# Shaping a minibinder against a class I SAM-dependent methyltransferase

The target was a class I SAM-dependent methyltransferase from Actinomycetota.

Target sequence: MSASKPRRRWLSSSPRSSPACWASACSASGPRAAWGADDGGRTVPHLKFDPTKLERLNDRGRFETMKPDVIVDALDVSAGATIVDIGAGTGLFAEEFARRLGATVYAVDTVTEMIEWMRANRGTVEGGLLVPLLSSETEIPLEDGVADAVTMLNLHHELAQPAATYAEAFRLLKPGGRIVVVDWAPVETPKGPPLHVRATGAELVGYLAAAGFGRAVEHDGLPWHSLVTAERPQ

Starting minibinder: MSAADVKFKGKVSEADQERVRKVLKNIKIDGVDDNPPYPPEEVEKLKEGEVLMVDDDFYVRLKPGRLLYINILAKKK

The predicted pose of the binder on its target:
Amino acid sequence: MSASKPRRRWLSSSPRSSPACWASACSASGPRAAWGADDGGRTVPHLKFDPTKLERLNDRGRFETMKPDVIVDALDVSAGATIVDIGAGTGLFAEEFARRLGATVYAVDTVTEMIEWMRANRGTVEGGLLVPLLSSETEIPLEDGVADAVTMLNLHHELAQPAATYAEAFRLLKPGGRIVVVDWAPVETPKGPPLHVRATGAELVGYLAAAGFGRAVEHDGLPWHSLVTAERPQ
Amino acid sequence: MSAADVKFKGKVSEADQERVRKVLKNIKIDGVDDNPPYPPEEVEKLKEGEVLMVDDDFYVRLKPGRLLYINILAKKK
Repeated sequence: MSASKPRRRWLSSSPRSSPACWASACSASGPRAAWGADDGGRTVPHLKFDPTKLERLNDRGRFETMKPDVIVDALDVSAGATIVDIGAGTGLFAEEFARRLGATVYAVDTVTEMIEWMRANRGTVEGGLLVPLLSSETEIPLEDGVADAVTMLNLHHELAQPAATYAEAFRLLKPGGRIVVVDWAPVETPKGPPLHVRATGAELVGYLAAAGFGRAVEHDGLPWHSLVTAERPQ
Repeated sequence: MSAADVKFKGKVSEADQERVRKVLKNIKIDGVDDNPPYPPEEVEKLKEGEVLMVDDDFYVRLKPGRLLYINILAKKK
């Protein structure tokens, strides 16, 4: 299996170029006519996100290697589950979980532009609930024990404080709840980040064990990615 | 604010009311850092604890200056 580490695009593209209140203005969802229809004179010269780039990041072609059938099976949850997707980006996978499982999915990201994009662009999905939430890596605005499952997809290699993020994942899970971690496998792949920056399965299991997870298992089924599951003890 | 104390403005099904209340039970209100600068006019008028549905989206006024957005995904046809 070949894999490479993706560049940390949405975490590294933090919105330092614009005032916070101006970025929040772009996040309004209702009468978004000002956002799309009559934005001809509206200038956000310091907003750095590129809508066409975000549309490409939301490209369903990504499902050819990060296969939703495999990931959804790994969640091992019932219909109507509560899921927290940490590092949700544009919500591509969070939307799939919500739709396929009738799930309530908290789509958590640290990048304001990702939250704004989901609010403006997610409205064509079927089933479930999607709740975009702005967060830090270390403090997610959700109560303890709310989630049946937590996902971290193409996120681990981008974390500045991975131990703290795994501690939050543990806190969010119900006893017996499951975490699913997917990241670029430590082998050569046609695309992705350099091999030397990729985590091994053993490293992922180590972070999970250190955070208190048990029953860590690495699974096959993704051609370019490692897939690891673990459980919060009862 | 208690999820049981929210007041739904307009017609919202009992099923959708329960879905919103479930989300509100899970949220740490003081950690929600969102107040869109250009909300729909009717959303701007929401008082603390009020919930309004606009075009399949829910807006919940959590506190002055804190507004939660929830997208209710439509069921398959």

All structures and binding effects here were computed rather than measured, and may be mistaken.

## The helix, long loop and third strand

Variant 1 changed the binder's valine 23 to alanine, valine 32 to isoleucine, aspartate 34 to methionine and tyrosine 69 to tryptophan. It ranked worse than its parent, the starting design. Ala23 lost the packing against target Val131, and Met34 exchanged a salt bridge to target Arg119 for nonpolar contacts. Ile32 gained target Pro141 and Trp69 kept tyrosine's partners, so the added packing apparently failed to repay the losses.

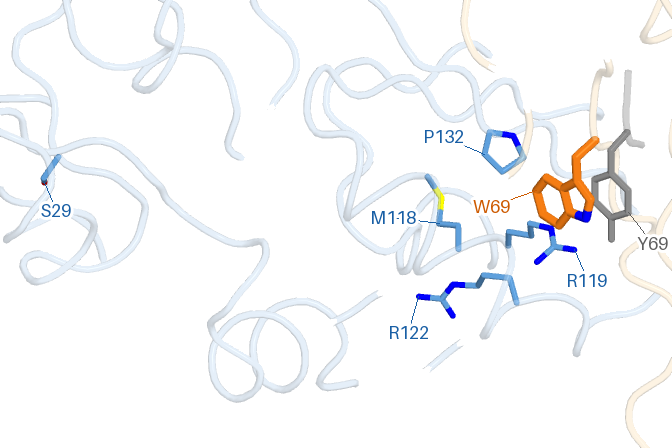
Tyrosine 69 to tryptophan beside target Arg119 and Pro132, with the old side chain gray, the new one orange and target residues blue. Only one of the repeated predictions is pictured each time, with dashes for its possible hydrogen bonds; the text follows the consensus of the predictions, so the two can differ.

Variant 2 took valine 23 and aspartate 34 to tryptophan, and prolines 36 and 37 to tyrosine. Predicted affinity fell sharply, and no reliable binding arrangement emerged. Neither proline had held the target steadily in the parent. Four bulky aromatics may have crowded the interface or reshaped the loop.

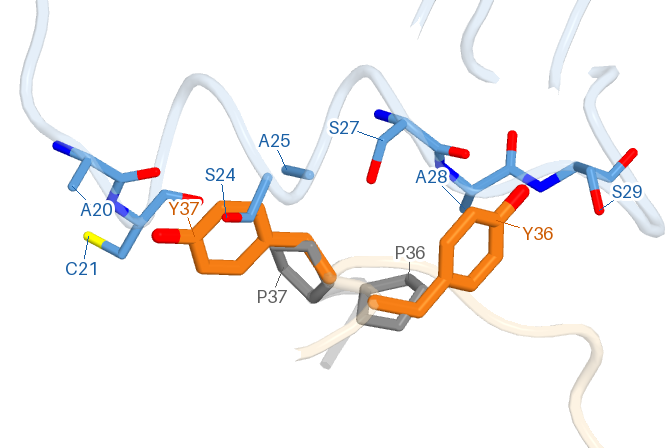
Prolines 36 and 37 to tyrosine, overlaid on the parent's pose near target Cys21, Ser24 and Ala28.

Variant 3 combined lysine 28 to proline, proline 40 to valine, leucine 73 to aspartate and alanine 74 to methionine. The calculation strongly disfavored it and could not place it with confidence. Binder Lys28 had made a backbone hydrogen bond with target Pro141, which proline's constrained backbone could disturb. Aspartate would also bring a charge to where Leu73 had nestled among target Ala98, Val125, Leu129 and Leu130.

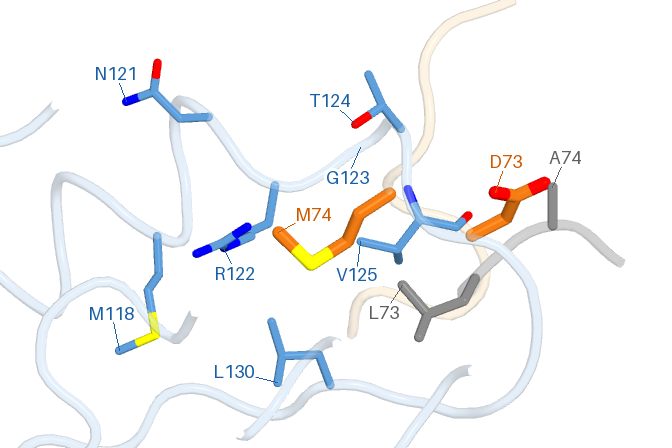
Leucine 73 to aspartate and alanine 74 to methionine, overlaid on the parent's pose near target Val125 and Leu130.

In variant 4, valine 23 to threonine, lysine 25 to glutamine and isoleucine 27 to threonine together decreased predicted affinity. Thr23 still met target Val131 and Gln25 stayed peripheral, but Thr27 gave up isoleucine's packing against target Tyr106 and Leu133. Binder Arg19 also lost its hydrogen bond to target Gly128. Two new hydroxyls may have suited this largely nonpolar patch poorly.

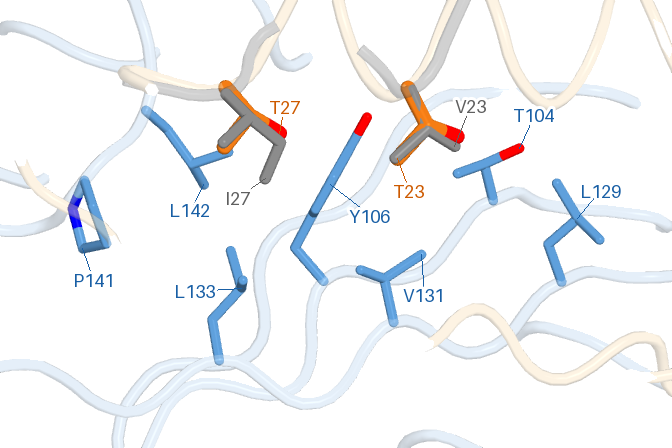
Valine 23 and isoleucine 27 to threonine, with target Tyr106, Val131 and Leu133.

Variant 5 carried valine 23 to glycine, tyrosine 38 to leucine, tyrosine 59 to threonine and alanine 74 to arginine. It underperformed in silico. The binder shifted, and although Arg74 added a backbone bond to target Gly123, Asp34 lost its salt bridge. Gly23 had no side chain to offer target Val131 and may have loosened the helix. Positions 38 and 59 remained off the interface.

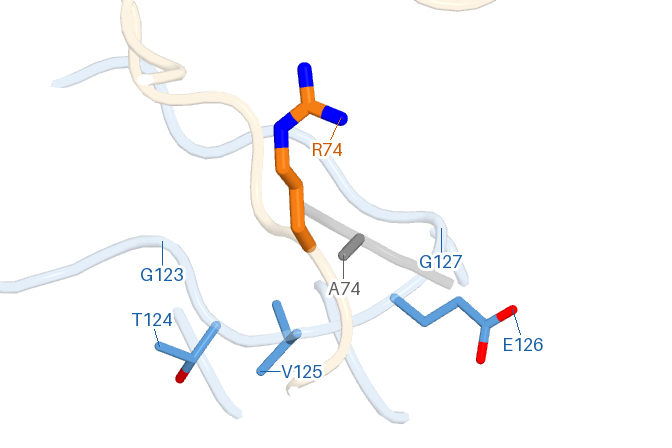
Alanine 74 to arginine, with target Gly123 and Val125.

Variant 6 introduced isoleucine 27 to phenylalanine, aspartate 33 to asparagine and leucine 68 to methionine. Predicted affinity fell. Phe27 retained target Tyr106 and Leu133 and added Leu142, while Asn33 stayed marginal and Met68 lost leucine's faint contacts. The binder moved, perhaps to accommodate the ring, but the contacts gave no clear explanation.

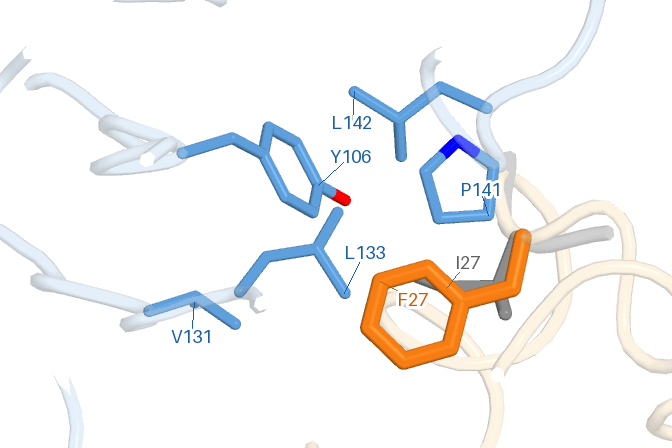
Isoleucine 27 to phenylalanine, among target Tyr106, Leu133 and Leu142.

Variant 7, with valine 23 to methionine, asparagine 26 to glutamate and leucine 73 to serine, ranked worse. Met23 and Glu26 preserved their predecessors' contacts, but the small, polar Ser73 abandoned leucine's hydrophobic site. The binder shifted, losing backbone bonds from Asn71 to target Leu130 and from Ala74 to target Val125. This suggested that Leu73 helped hold the strand in register.

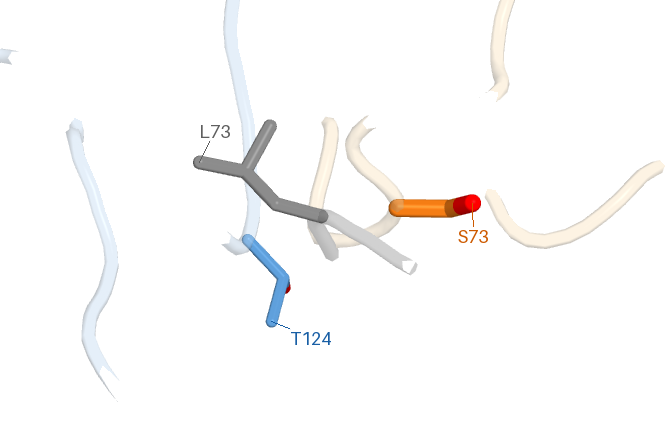
Leucine 73 to serine near target Thr124, with the parent overlaid on the new pose.

Variant 8 changed aspartate 34 to glutamine, proline 37 to leucine and tyrosine 69 to aspartate. Predicted affinity was about the same, and the parent was retained. Gln34 replaced the salt bridge to target Arg119 with a hydrogen bond and lay against target Ile115 and Leu134. Leu37 reached target Glu116, whereas Asp69 lost target Pro132. Gains and losses may have cancelled.

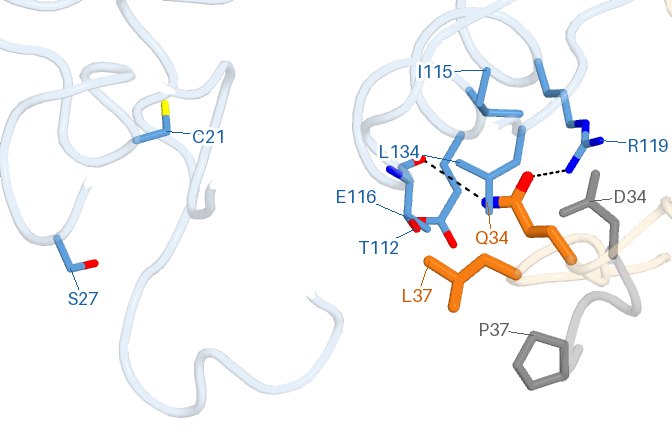
Aspartate 34 to glutamine and proline 37 to leucine, with target Ile115, Glu116 and Arg119.

## The segments paired with the target's backbone

Variant 9 brought lysine 22 to aspartate, asparagine 71 to histidine and lysine 76 to arginine. It was disfavored by the calculation. Positions 22 and 76 only grazed the target. His71 kept asparagine's bonds to the backbone of target Arg122 and Leu130 and added one to Gly123. The pose shifted, but these contacts did not explain the decline.

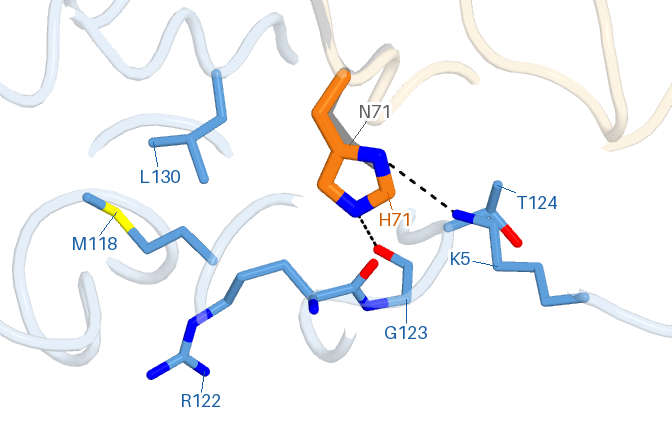
Asparagine 71 to histidine near target Arg122 and Gly123, with the parent overlaid on the new pose.

With glycine 31 to leucine, proline 36 to leucine and asparagine 71 to glutamate, variant 10 underperformed in silico. Leu31 gained packing against target Glu139 and Pro141, and Leu36 brushed target Arg119. Glu71 bonded to the backbone of target Gly123 instead of Arg122. The cost may have come from partly burying a charge, or from altering the loop's glycine and proline.

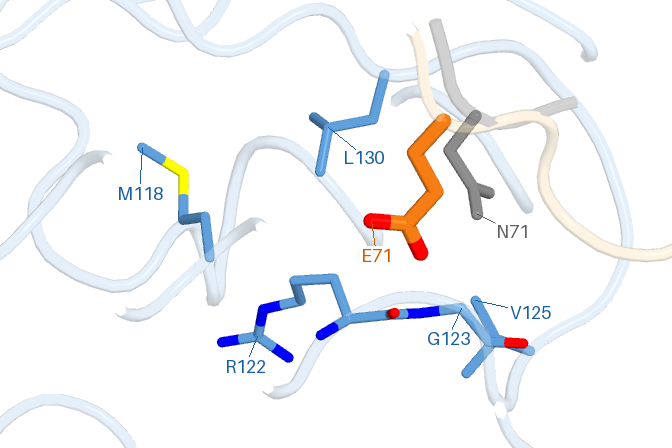
Asparagine 71 to glutamate, with target Arg122, Gly123 and Leu130.

Variant 11 altered three neighbors: asparagine 26 to serine, isoleucine 27 to asparagine and lysine 28 to arginine. It ranked far worse, with no dependable pose. In the parent, this segment had engaged target Tyr106 and Leu133 and paired with the backbone of target Pro141 and Glu143. Shortening one side chain and making the next polar may have undermined that attachment.

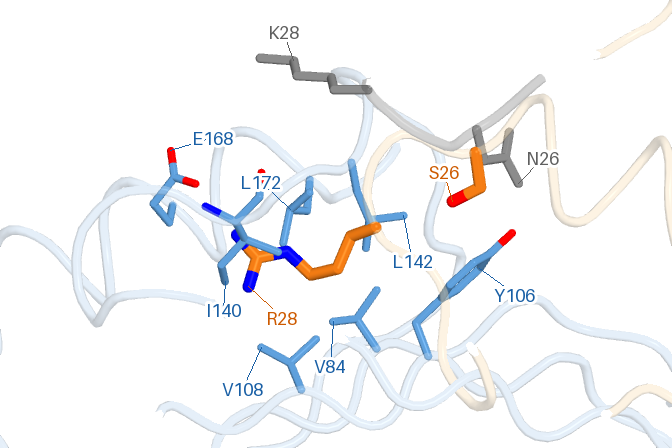
Asparagine 26 to serine and lysine 28 to arginine, overlaid on the parent's pose near target Tyr106 and Leu142.

Variant 12 took leucine 73 to valine, alanine 74 to methionine and lysine 75 to isoleucine. Predicted affinity decreased. In a shifted pose, Val73 and Met74 made additional backbone bonds, while Ile75 stayed peripheral. Valine, however, no longer reached target Ala98, Leu129 or Leu130, suggesting that shape mattered here as well as hydrophobicity.

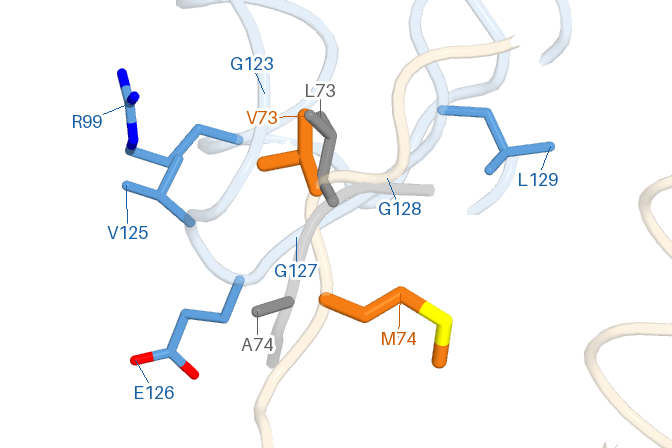
Leucine 73 to valine and alanine 74 to methionine, with target Val125, Glu126 and Gly127.

Variant 13 combined tyrosine 38 to glutamate, aspartate 56 to asparagine, tyrosine 69 to phenylalanine and asparagine 71 to leucine. Predicted affinity rose, and it became the parent, carrying all four replacements forward. Leu71 gave up a hydrogen bond to target Arg122 but packed against that residue and Leu130, preserving the backbone pairing. Phe69 held target Arg119 and Pro132 without a hydroxyl, while Glu38 and Asn56 made little or no contact. Nonpolar packing at position 71 was a plausible cause, though no variant isolated it.

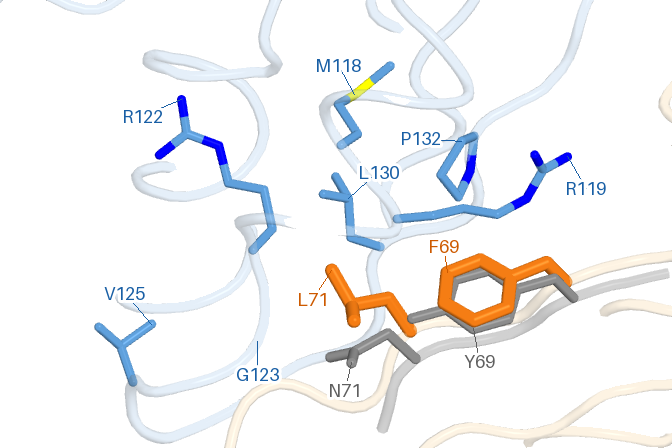
Asparagine 71 to leucine and tyrosine 69 to phenylalanine, with target Arg122, Leu130 and Pro132.

## The end of the helix and its surroundings

Variant 14 introduced asparagine 26 to leucine, glycine 31 to serine, isoleucine 72 to glycine and leucine 73 to methionine. It underperformed the new parent in silico. Leu26 could not hydrogen-bond to target Tyr106, and Gly72 largely released target Leu129. Met73 kept only target Gly127, losing the backbone bond to Gly128. Ser31's closer contact with target Pro141 apparently did not compensate.

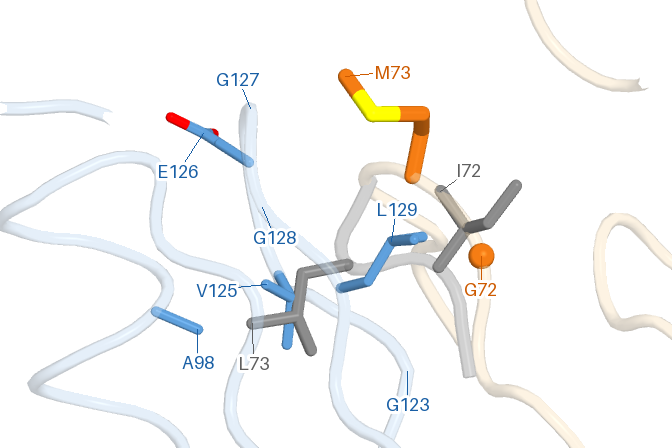
Isoleucine 72 to glycine and leucine 73 to methionine, with target Gly127, Gly128 and Leu129.

Variant 15 joined asparagine 26 to leucine with proline 36 to leucine and proline 39 to valine. Predicted affinity fell steeply. The hydrogen bond to target Tyr106 again disappeared, and Val39 found no stable partner. Target Arg119 lost both its salt bridge with binder Asp34 and the packing that Pro36 supplied in this parent. Weakening two sites together might account for the size of the drop.

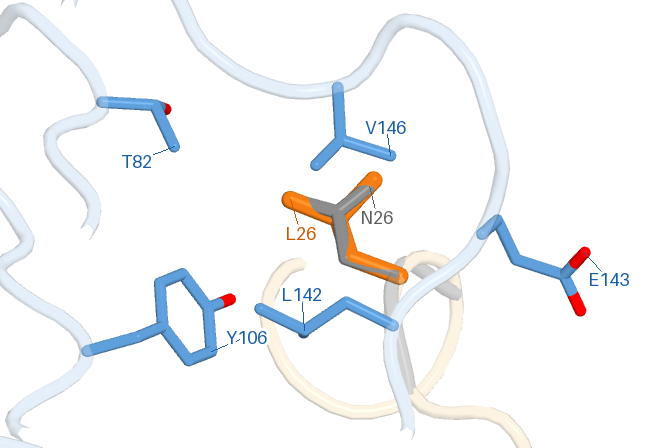
Asparagine 26 to leucine, with target Tyr106, Glu143 and Val146.

Variant 16 changed isoleucine 27 to valine, proline 37 to lysine and proline 39 to valine. It outperformed the parent in silico and replaced it, with all three replacements kept. The smaller Val27 only skimmed isoleucine's former partners, and Lys37 made no lasting contact. However, Val39 now met target Trp10, and binder Val32 settled against target Leu134, Ser135 and Ser136. Removing two prolines may have let the loop fit differently. Because Val39 had also appeared in variant 15, it did not guarantee a gain.

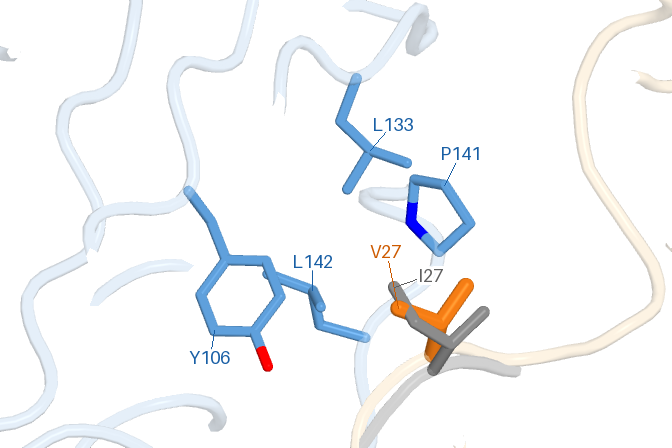
Isoleucine 27 to valine, with target Tyr106, Leu133 and Leu142.

Variant 17 carried arginine 19 to glutamine, asparagine 26 to leucine and asparagine 35 to alanine. The calculation disfavored it. Gln19 still lay against target Leu129, and Ala35 gained target Ile115 and Leu134 as binder Asp34 lost the latter. Leu26 once more lacked the hydrogen bond to target Tyr106, a likely contributor.

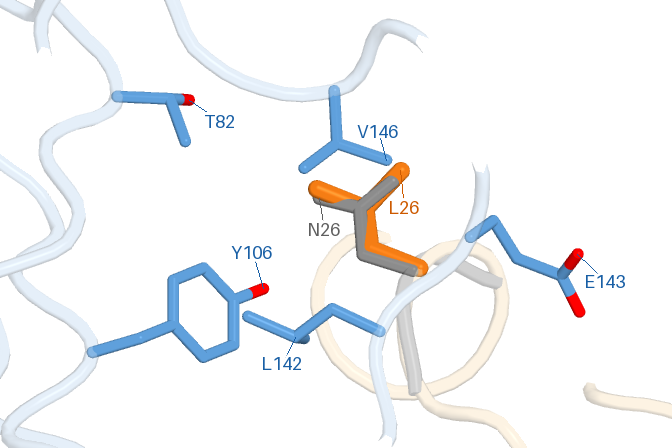
Asparagine 26 to leucine, beside target Tyr106 and Val146.

## What the target wants from a binder

Variant 16 was the best design overall and ranked far better than the start. It combined its own three replacements with the four from variant 13, and its interface was predicted with confidence.

Final sequence: MSAADVKFKGKVSEADQERVRKVLKNVKIDGVDDNPKEVPEEVEKLKEGEVLMVDNDFYVRLKPGRLLFILILAKKK

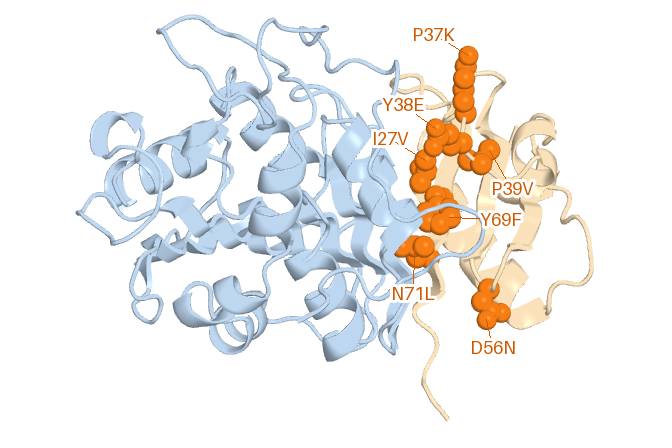
The final complex, with the target pale blue, the binder pale orange and side chains that differ from the start as orange spheres.

The predictions favored a hydrophobic binder strand paired with the backbone of target Gly128 and Leu130. Phe69 covered target Arg119 and Pro132, Leu71 met target Arg122 and Leu130, and Ile72 rested on target Leu129. Leucine appeared best suited to position 73, since variants with aspartate, serine, valine or methionine there all ranked worse.

At the second attachment, they favored binder Val23 against target Val131, Asn26 hydrogen-bonded to target Tyr106, a modest aliphatic residue at 27, and Lys28 paired with target Pro141. In the loop, nonpolar Val32, Pro36 and Val39 packed against target Leu134, Arg119 and Trp10, respectively.

The calculation disfavored variants that replaced binder Val23, Asn26, Lys28 or Pro36, put polar or aromatic residues at 27, or placed histidine or glutamate at 71. Every variant carried several replacements, so these preferences remained inferences, and extra contacts alone did not reliably raise predicted affinity.